Interviewer: Which surface of the target, a site-specific integrase from Streptomyces, does this antibody Fv cover?

The target sequence is MPSRSWTLGEWLAYWLEHIVKPEREHNTYVKYESKVRLYLVPHLGKKSLVKLTPAQIRTFMAALRREKVGASARFEVLRVLRNALNRAMREELVTRNVALLVDMPKVSKDRGTAWNAREAIAFLRSVRAHRLYAACVLVPGPRPPAQ

The starting binder is VH: EVQLVQSGPELKKPGASVKVSCKASGYRVTYYNMNWVRQAPGQGLEWMGWIFMGDGDTTYADDFKGRFVFSLDTSVSTAYLQISSLKAEDTAVYYCERGPYPHNWGQGTLVTVSS VL: DIQVTQSPSSLSASVGDRVTITCITSTDIDKFLNWYQQKPGKVPKLLISGASKLQPGVPSRFSGSGSGTDFTLTISSLQPEDVATYYCLQDYSEPYTFGQGTKVEIK

Co-folded model of the target and the binder:
């Protein structure tokens, strides 16, 4: 491994090309590459890998929010950073993953199986149509997945 | 493969300016710092500073604050070192260098300053 | 600024000898010290990174050790092709600083 101290940008370049690209599906590589190129390198790329702090990452996440980057995209960016820093820790380049110390943005999507509104309505109509049998099935409370 | 190809040797008179180029290829250039290192004839290596190829931010060692200016052109993946008001003591080989992995040096550019 | 004092300035040894070069830093730099080899008329070549990590393609007779302020490059059995000047570099904090170099020659 590496000849001198890393910046985050230098580590992300190595991680994308030597770890993600050969080990993960192409679609995963494309998703990670875009988040790194569009968000991580421009904001954090010149920061020292070993000196990166949770406060610097919180400042970065706040900047993405001020730039109107959506919550889903901000979630994915932090997840990508966490994955890259987990690998840096396994490679013994850092002693902890500081991105784990930063809260994920809230995403409004249901975390379980997601039903769109049409699926939810269709389920509820189905349940009404089968009142007697639905009493046996409608044990309570499994909510229809919500948005 | 990573390559750093520098511009050819320069012969200059005192008071002139010179611009050395370092063209990078084979990697994600905008993710890395580019370092500049000087070696005067018969002397050791001196770290001059770096430029971040992603946004052009620079750091200079104290002896190189002033007449030495790093710049970049990302459209051609090239870093530049400009030296103004050249002095005889600026005669040296100037290297560009990229790390940390893989670690690569340009071939060096000899700048000679004499009357 | 971190001072780096490299010794000796030069040495002359026979083929097969064990050669030791040292760098001492003015402050604790953990393991952020690198060793370079420069043969006459050539560009520098990285041998050792992080005080002790041998670079790909570098012969195993080269080794590095140390942490904190005291660092050593060792050539276990000097060969004719090892005639060069050797430099250490701290990259713990800017400005990065090279040692002044050690010229190694064969008797």
């Amino acid at each position: 491994m590496p000849s001198r101290s890393w910046t985050l940008g230098e580590w992300l370049a190595y991680w994308l090309e030597h770890i993600v690209k050969p080990e993960r599906e192409h679609n995963t590589y494309v998703k990670y590459e875009s988040k790194v190129r569009l968000y991580l390198v421009p904001h954090l790329g010149k920061k020292s890998l070993v000196k990166l702090t949770p406060a610097q990452i919180r400042t970065f996440m706040a900047a993405l929010r001020r730039e109107k980057v959506g919550a889903s995209a901000r979630f994915e960016v932090l997840r990508v950073l966490r994955n890259a820093l987990n690998r840096a820790m396994r490679e013994e380049l850092v002693t902890r993953n500081v991105a784990l110390l930063v809260d994920m943005p809230k995403v409004s999507k249901d975390r379980g199986t997601a039903w769109n509104a049409r699926e939810a309505i269709a389920f509820l109509r189905s349940v009404r149509a089968h009142r007697l049998y639905a009493a046996c099935v409608l044990v309570p409370g499994p909510r229809p997945p919500a948005q | 493969e990573v390559q750093l190809v520098q511009s050819g040797p320069e012969l200059k008179k005192p008071g002139a300016s010179v611009k050395v180029s370092c063209k990078a290829s084979g990697y994600r250039v905008t993710y890395y710092n580019m370092n500049w290192v000087r070696q005067a004839p018969g002397q050791g290596l001196e770290w001059m500073g770096w430029i971040f190829m992603g946004d052009g931010d620079t750091t200079y060692a104290d002896d190189f604050k002033g007449r030495f200016v790093f710049s970049l052109d990302t459209s051609v993946s090239t870093a530049y070192l400009q030296i103004s008001s050249l002095k005889a003591e600026d005669t040296a080989v100037y290297y560009c260098e990229r790390g940390p992995y893989p670690h690569n040096w340009g071939q060096g550019t000899l700048v000679t300053v004499s009357s | 600024d971190i001072q780096v004092t490299q010794s000796p300035s030069s040495l002359s040894a026979s083929v097969g000898d064990r050669v030791t070069i040292t760098c001492i830093t003015s402050t604790d730099i953990d393991k952020f010290l690198n060793w370079y080899q420069q043969k006459p008329g050539k560009v520098p070549k990285l041998l050792i990174s992080g005080a002790s990590k041998l670079q790909p393609g570098v012969p195993s007779r080269f080794s590095g050790s140390g942490s904190g302020t005291d660092f050593t490059l060792t050539i276990s059995s000097l060969q004719p092709e090892d005639v060069a000047t050797y430099y250490c570099l701290q990259d713990y904090s800017e400005p990065y600083t090279f040692g002044q170099g050690t010229k190694v020659e064969i008797k």

Designer: It covers the target's first helix, the loop leading into it, and a later helix and loop. Every statement about binding rests on interfaces judged in predicted structures, so structures and outcomes alike are computed, not measured. Binder residues carry HC or LC, for heavy or light chain, and all others belong to the target. Numbering is sequential along each chain.

Interviewer: Take proline in place of HC Asp55, which forms a salt bridge with Lys46, and glutamate in place of LC Asp91, which grazes Ser3, Arg4 and Ser5. Is the effect enhancing, neutral or detrimental?

Designer: Strongly detrimental, by prediction, with no reliable binding pose. Losing the salt bridge may contribute, but the two changes cannot be separated.

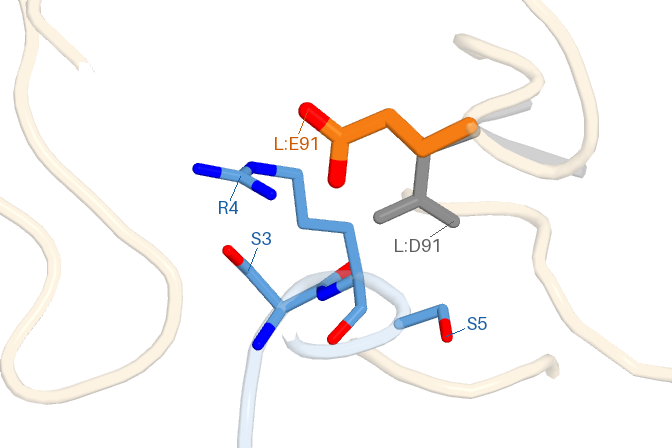
Glutamate in place of LC Asp91 near Ser3, Arg4 and Ser5, with the old side chain gray, the new one orange and target residues blue. In every panel, a dashed line is a polar contact in that particular model; the text goes by what most predictions agree on, which may be fewer bonds.

Interviewer: HC Asn33 makes a backbone hydrogen bond to Glu10. Is glycine in its place, with glutamate in place of HC Asp55, the partner of Lys46, good or bad news?

Designer: Very bad news for predicted binding. The glycine hardly reaches Glu10, and the glutamate rests against Pro42 instead of pairing with Lys46. Keeping the negative charge apparently does not guarantee the bridge.

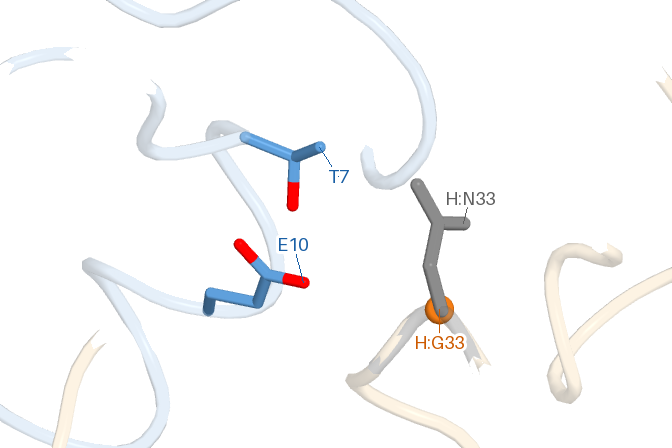
Glycine in place of HC Asn33, with target Thr7 and Glu10.

Interviewer: Does a mutant with only tyrosine in place of HC Asp55, opposite Lys46, bind more strongly?

Designer: No, it is predicted to bind far more weakly, and its placement is uncertain. This change stands alone, suggesting that a short acid suits Lys46 much better than a bulky neutral ring.

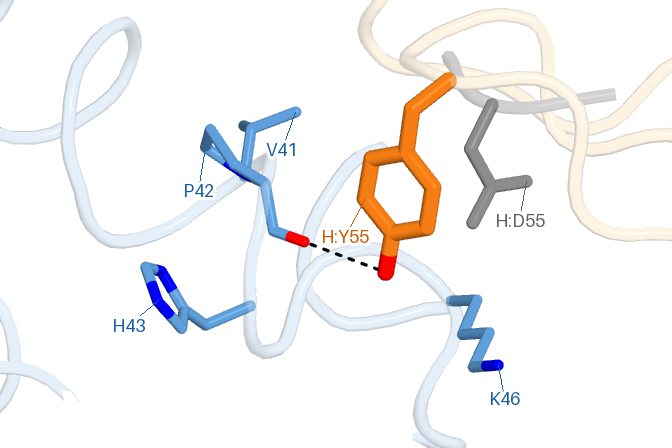
Tyrosine in place of HC Asp55, with target Val41, Pro42, His43 and Lys46.

Interviewer: Does proline in place of HC Asn33, with its backbone bond to Glu10, make a weaker or a stronger binder?

Designer: A much weaker one in the prediction, which finds no convincing pose. Proline lacks a backbone amide hydrogen and restricts the loop's shape, and either could disturb the fit against Glu10.

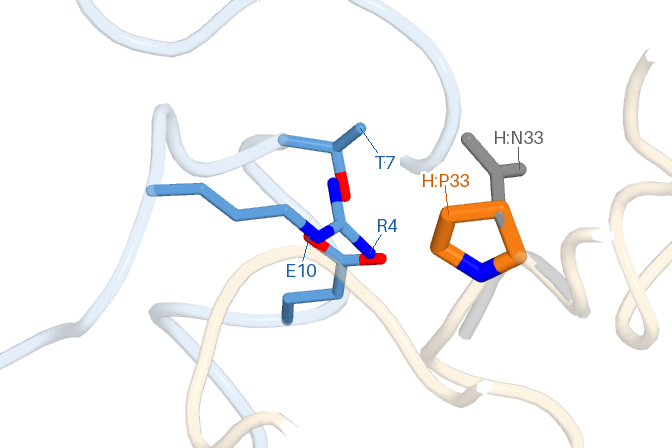
Proline in place of HC Asn33, overlaid on the earlier pose, with target Arg4, Thr7 and Glu10.

Interviewer: HC Pro100, in the third heavy-chain binding loop, lies against Trp6 and Glu10. How does tyrosine fare in its place?

Designer: It is computed to fare far worse, without a dependable pose. There is probably too little room for a large ring.

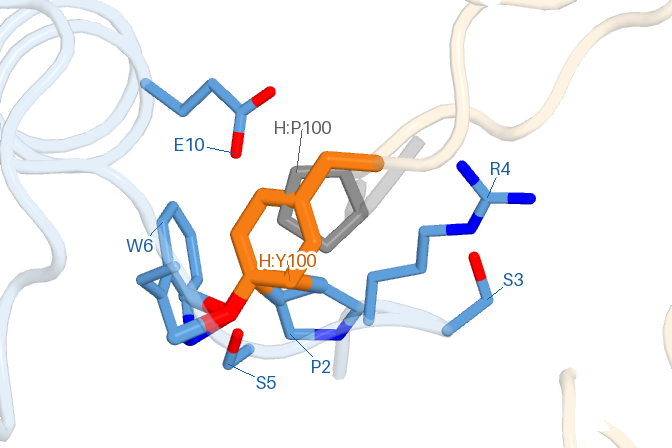
Tyrosine in place of HC Pro100, with target Pro2 through Trp6 and Glu10.

Interviewer: Consider aspartate in place of HC Gly99, which skims Glu10, and asparagine in place of LC Phe32, which leans on Ser5 and Val50. Would they strengthen the grip?

Designer: No, the modelled grip weakens greatly, and no trustworthy arrangement emerges. An acid beside Glu10 could be repelled, and removing the ring could cost hydrophobic contact with Val50. The starting sequence remains the working design.

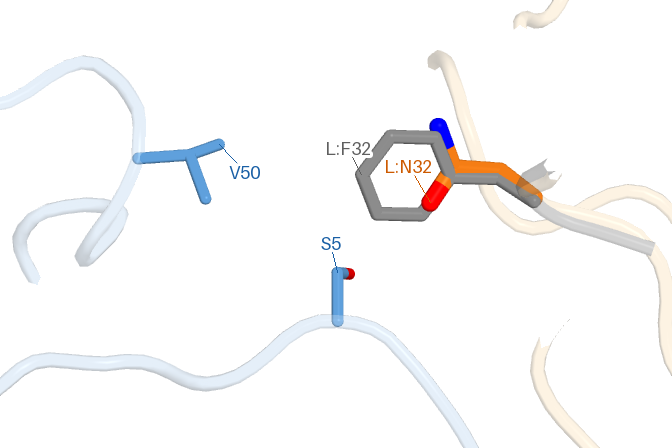
Asparagine in place of LC Phe32, overlaid on the earlier pose, with target Ser5 and Val50.

Interviewer: HC Tyr32 sits against Glu10 and Ala13 on the first helix. How would you classify serine in its place?

Designer: As enhancing predicted affinity, so this becomes the working design. Serine still touches Glu10 but no longer Ala13. Those contacts do not explain the gain.

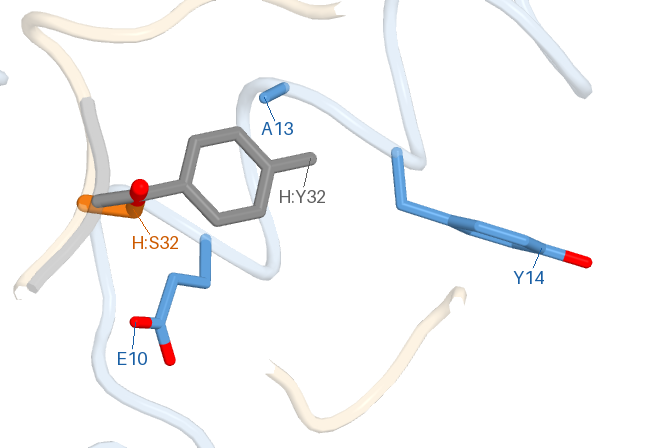
Serine in place of HC Tyr32, with target Glu10, Ala13 and Tyr14.

Interviewer: HC Met34, in the first heavy-chain loop, has no lasting contact with the target. Is leucine in its place good or bad news?

Designer: Good news for computed binding, and it is carried forward. Leucine makes no steady contact either, but HC Ser32 gains a hydrogen bond to Glu10, LC Ser49 meets Ser3, and LC Tyr92 meets Lys51. The effect is presumably indirect, perhaps through packing beneath the loop.

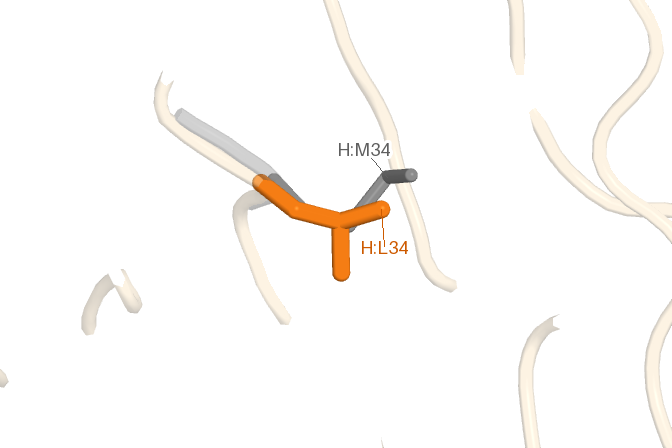
Leucine in place of HC Met34, with no target residue near enough to draw.

Interviewer: Now put tyrosine back in place of HC Ser32, and isoleucine in place of HC Asn33. Both old residues hydrogen-bond to Glu10, the latter through backbone. Does this mutant bind more strongly?

Designer: Yes, it is predicted to, and both changes join the working design. Tyrosine again covers Glu10 and Ala13, while isoleucine keeps the backbone bond and adds contact with Thr7. Its branched nonpolar side chain may suit threonine's methyl group, though the credit belongs to the pair.

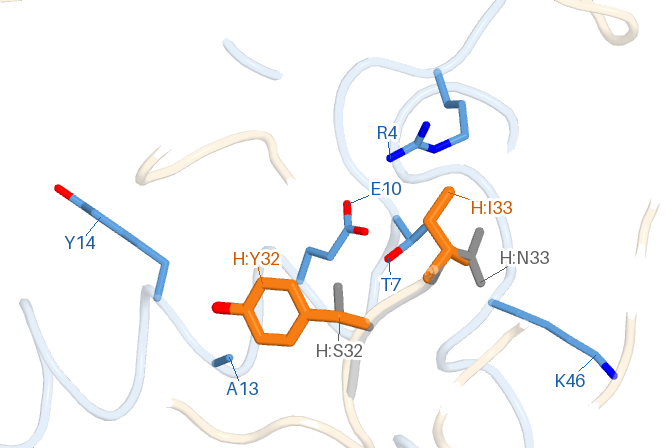
Isoleucine in place of HC Asn33 and tyrosine in place of HC Ser32, with target residues including Thr7, Glu10 and Ala13.

Interviewer: Take threonine in place of LC Asp91, now resting on Ser5, and alanine in place of LC Tyr92, which has a backbone hydrogen bond to Lys51. Is the binder weaker or stronger?

Designer: Weaker, by prediction, so neither is kept. Alanine preserves the backbone bond, but threonine only brushes Ser5. The looser contact or the missing aromatic ring could be responsible.

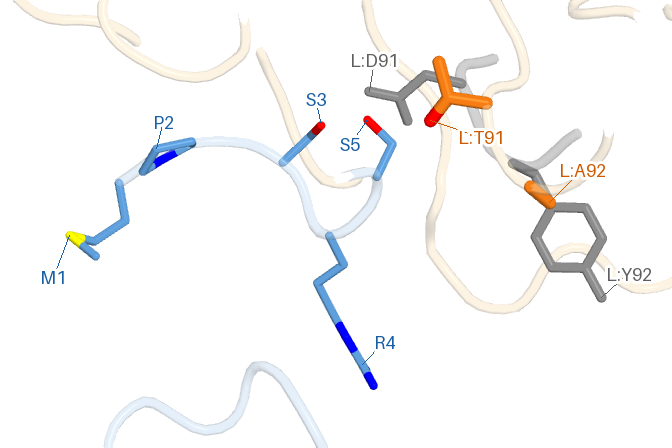
Threonine in place of LC Asp91 and alanine in place of LC Tyr92, with target Met1 through Ser5.

Interviewer: HC Arg28 forms salt bridges with Glu17 and Glu33, hydrogen-bonds to Tyr29 and touches Ala13. HC Phe52 lies over Gly45 and Lys46. How does the mutant fare with leucine in place of that arginine and glycine in place of that phenylalanine?

Designer: It is modelled to fare far worse than the working design, with no credible pose. Leucine cannot pair with acids and glycine offers no side chain for packing, so two anchors may disappear together.

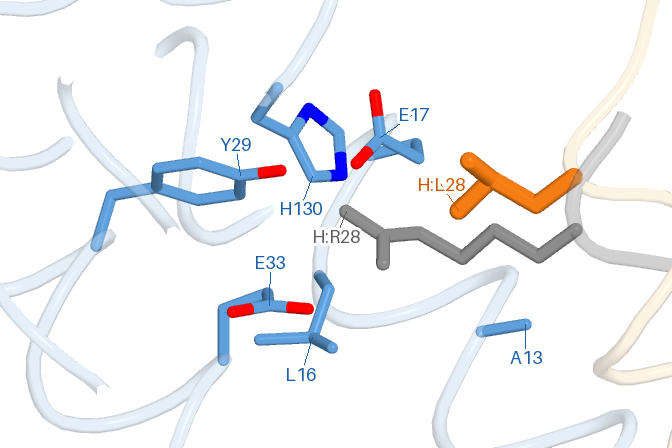
Leucine in place of HC Arg28, with target residues including Ala13, Glu17, Tyr29 and Glu33.

Interviewer: Would proline in place of HC Gly99, which only just reaches Glu10, strengthen the grip?

Designer: No, it sharply weakens the predicted grip. Proline contacts Arg4, and LC Asp91 gains a salt bridge to Arg4, so the contacts do not account for the loss. The loop may need a backbone shape that glycine allows.

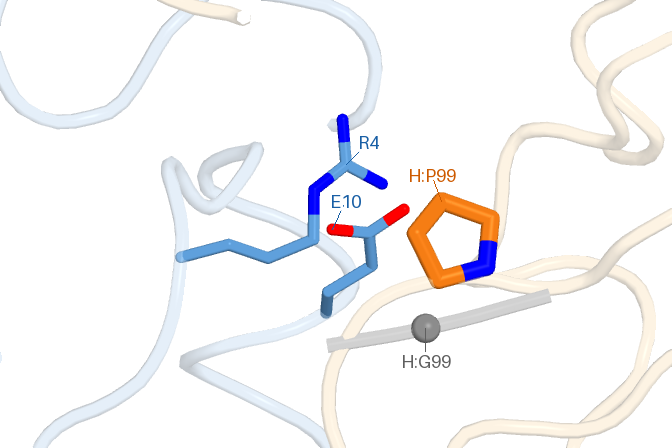
Proline in place of HC Gly99, with target Arg4 and Glu10.

Interviewer: HC Tyr31 nestles among Gly9, Ala13, Val36, Arg37 and Val41, and its backbone hydrogen-bonds to that of Glu10. Is asparagine in its place enhancing, neutral or detrimental?

Designer: Highly detrimental to computed affinity. The binder shifts, and asparagine holds no consistent contact. A small polar side chain probably cannot fill this largely nonpolar patch between the helices.

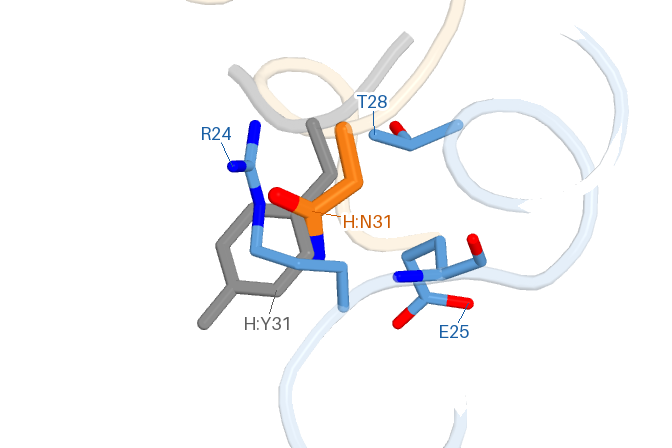
Asparagine in place of HC Tyr31, with the two binders superimposed, near target Arg24, Glu25 and Thr28.

Interviewer: Is arginine in place of HC Tyr32, which covers Glu10 and Ala13, good or bad news?

Designer: Very bad news in the prediction, which leaves the pose unresolved despite the possible attraction to Glu10. Serine and tyrosine are both accommodated here, so a long, charged side chain may be the difficulty.

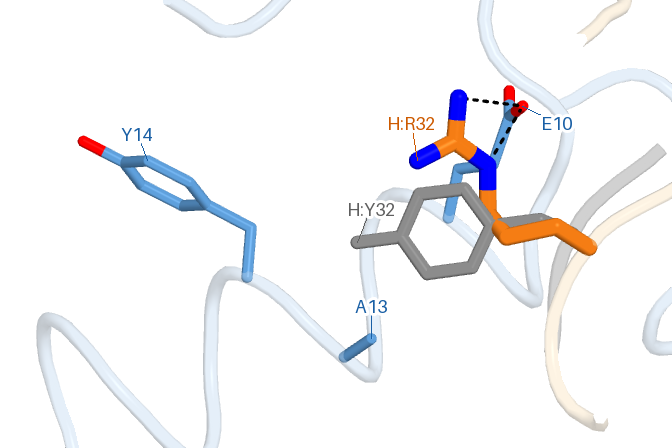
Arginine in place of HC Tyr32, with target Glu10, Ala13 and Tyr14.

Interviewer: Consider glycine in place of HC Pro100, now against Ser5, Trp6 and Glu10, and lysine in place of LC Tyr96, which has no stable target contact. Does this mutant bind more strongly?

Designer: Yes, it is expected to, and it becomes the working design. Glycine merely grazes Trp6 and Glu10, and lysine makes no steady contact. The pose shifts: LC Asp30 gains a salt bridge to Arg4 and LC Phe32 also meets Arg4, while HC Arg28 leaves Ala13 and HC Tyr31 leaves Gly9. This reseating may explain the gain, but neither change can be credited alone.

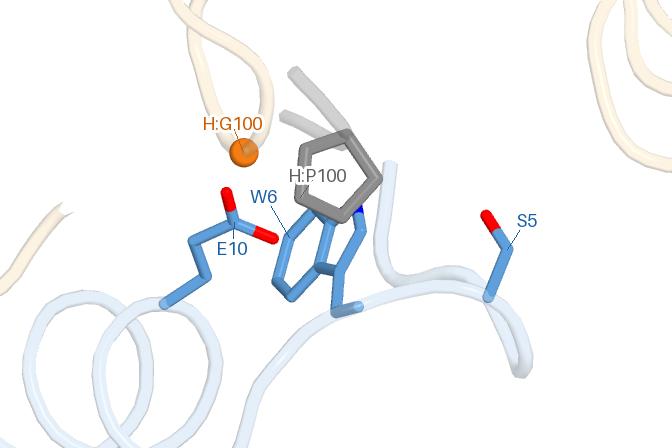
Glycine in place of HC Pro100, with target Ser5, Trp6 and Glu10.

Interviewer: Which design is best overall?

Designer: That one, with a confidently modelled interface and far better predicted binding than the start. Its net changes are HC Ile33, HC Leu34, HC Gly100 and LC Lys96.

Its sequence is VH: EVQLVQSGPELKKPGASVKVSCKASGYRVTYYILNWVRQAPGQGLEWMGWIFMGDGDTTYADDFKGRFVFSLDTSVSTAYLQISSLKAEDTAVYYCERGGYPHNWGQGTLVTVSS VL: DIQVTQSPSSLSASVGDRVTITCITSTDIDKFLNWYQQKPGKVPKLLISGASKLQPGVPSRFSGSGSGTDFTLTISSLQPEDVATYYCLQDYSEPKTFGQGTKVEIK

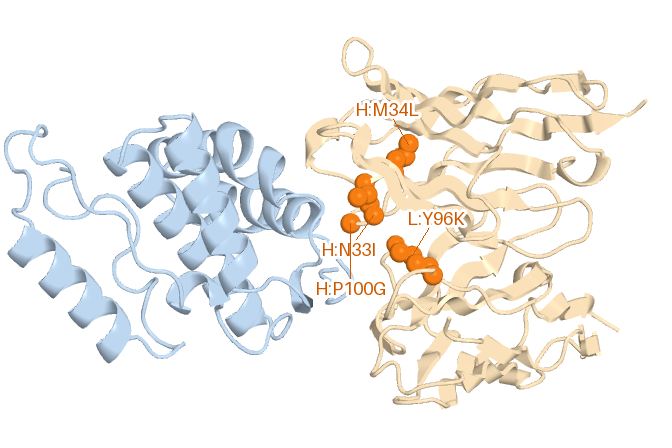
The final complex, with the target pale blue, the binder pale orange and side chains that differ from the start as orange spheres.

Interviewer: What does this target want from a binder?

Designer: The predictions favor an aromatic ring between the helices, supplied by HC Tyr31, and a short acid facing Lys46, supplied by HC Asp55. Single changes support both. The favored interface also has HC Arg28 pairing with Glu17 and Glu33, HC Phe52 and HC Asp57 around Lys46, HC Tyr101 against Trp6, Tyr14 and His18, and LC Asp30, LC Phe32 and LC Asp91 holding the loop at Arg4 and Ser5, although their individual contributions are not isolated.

Near the first helix, the predictions favor uncharged residues: HC Tyr32 together with HC Ile33, backed by HC Leu34. They also favor keeping HC Gly99, and pairing HC Gly100 with LC Lys96. They argue against proline at HC positions 33 and 99, arginine at HC position 32, a large ring at HC positions 55 and 100, and trading HC Tyr31 for a small polar residue.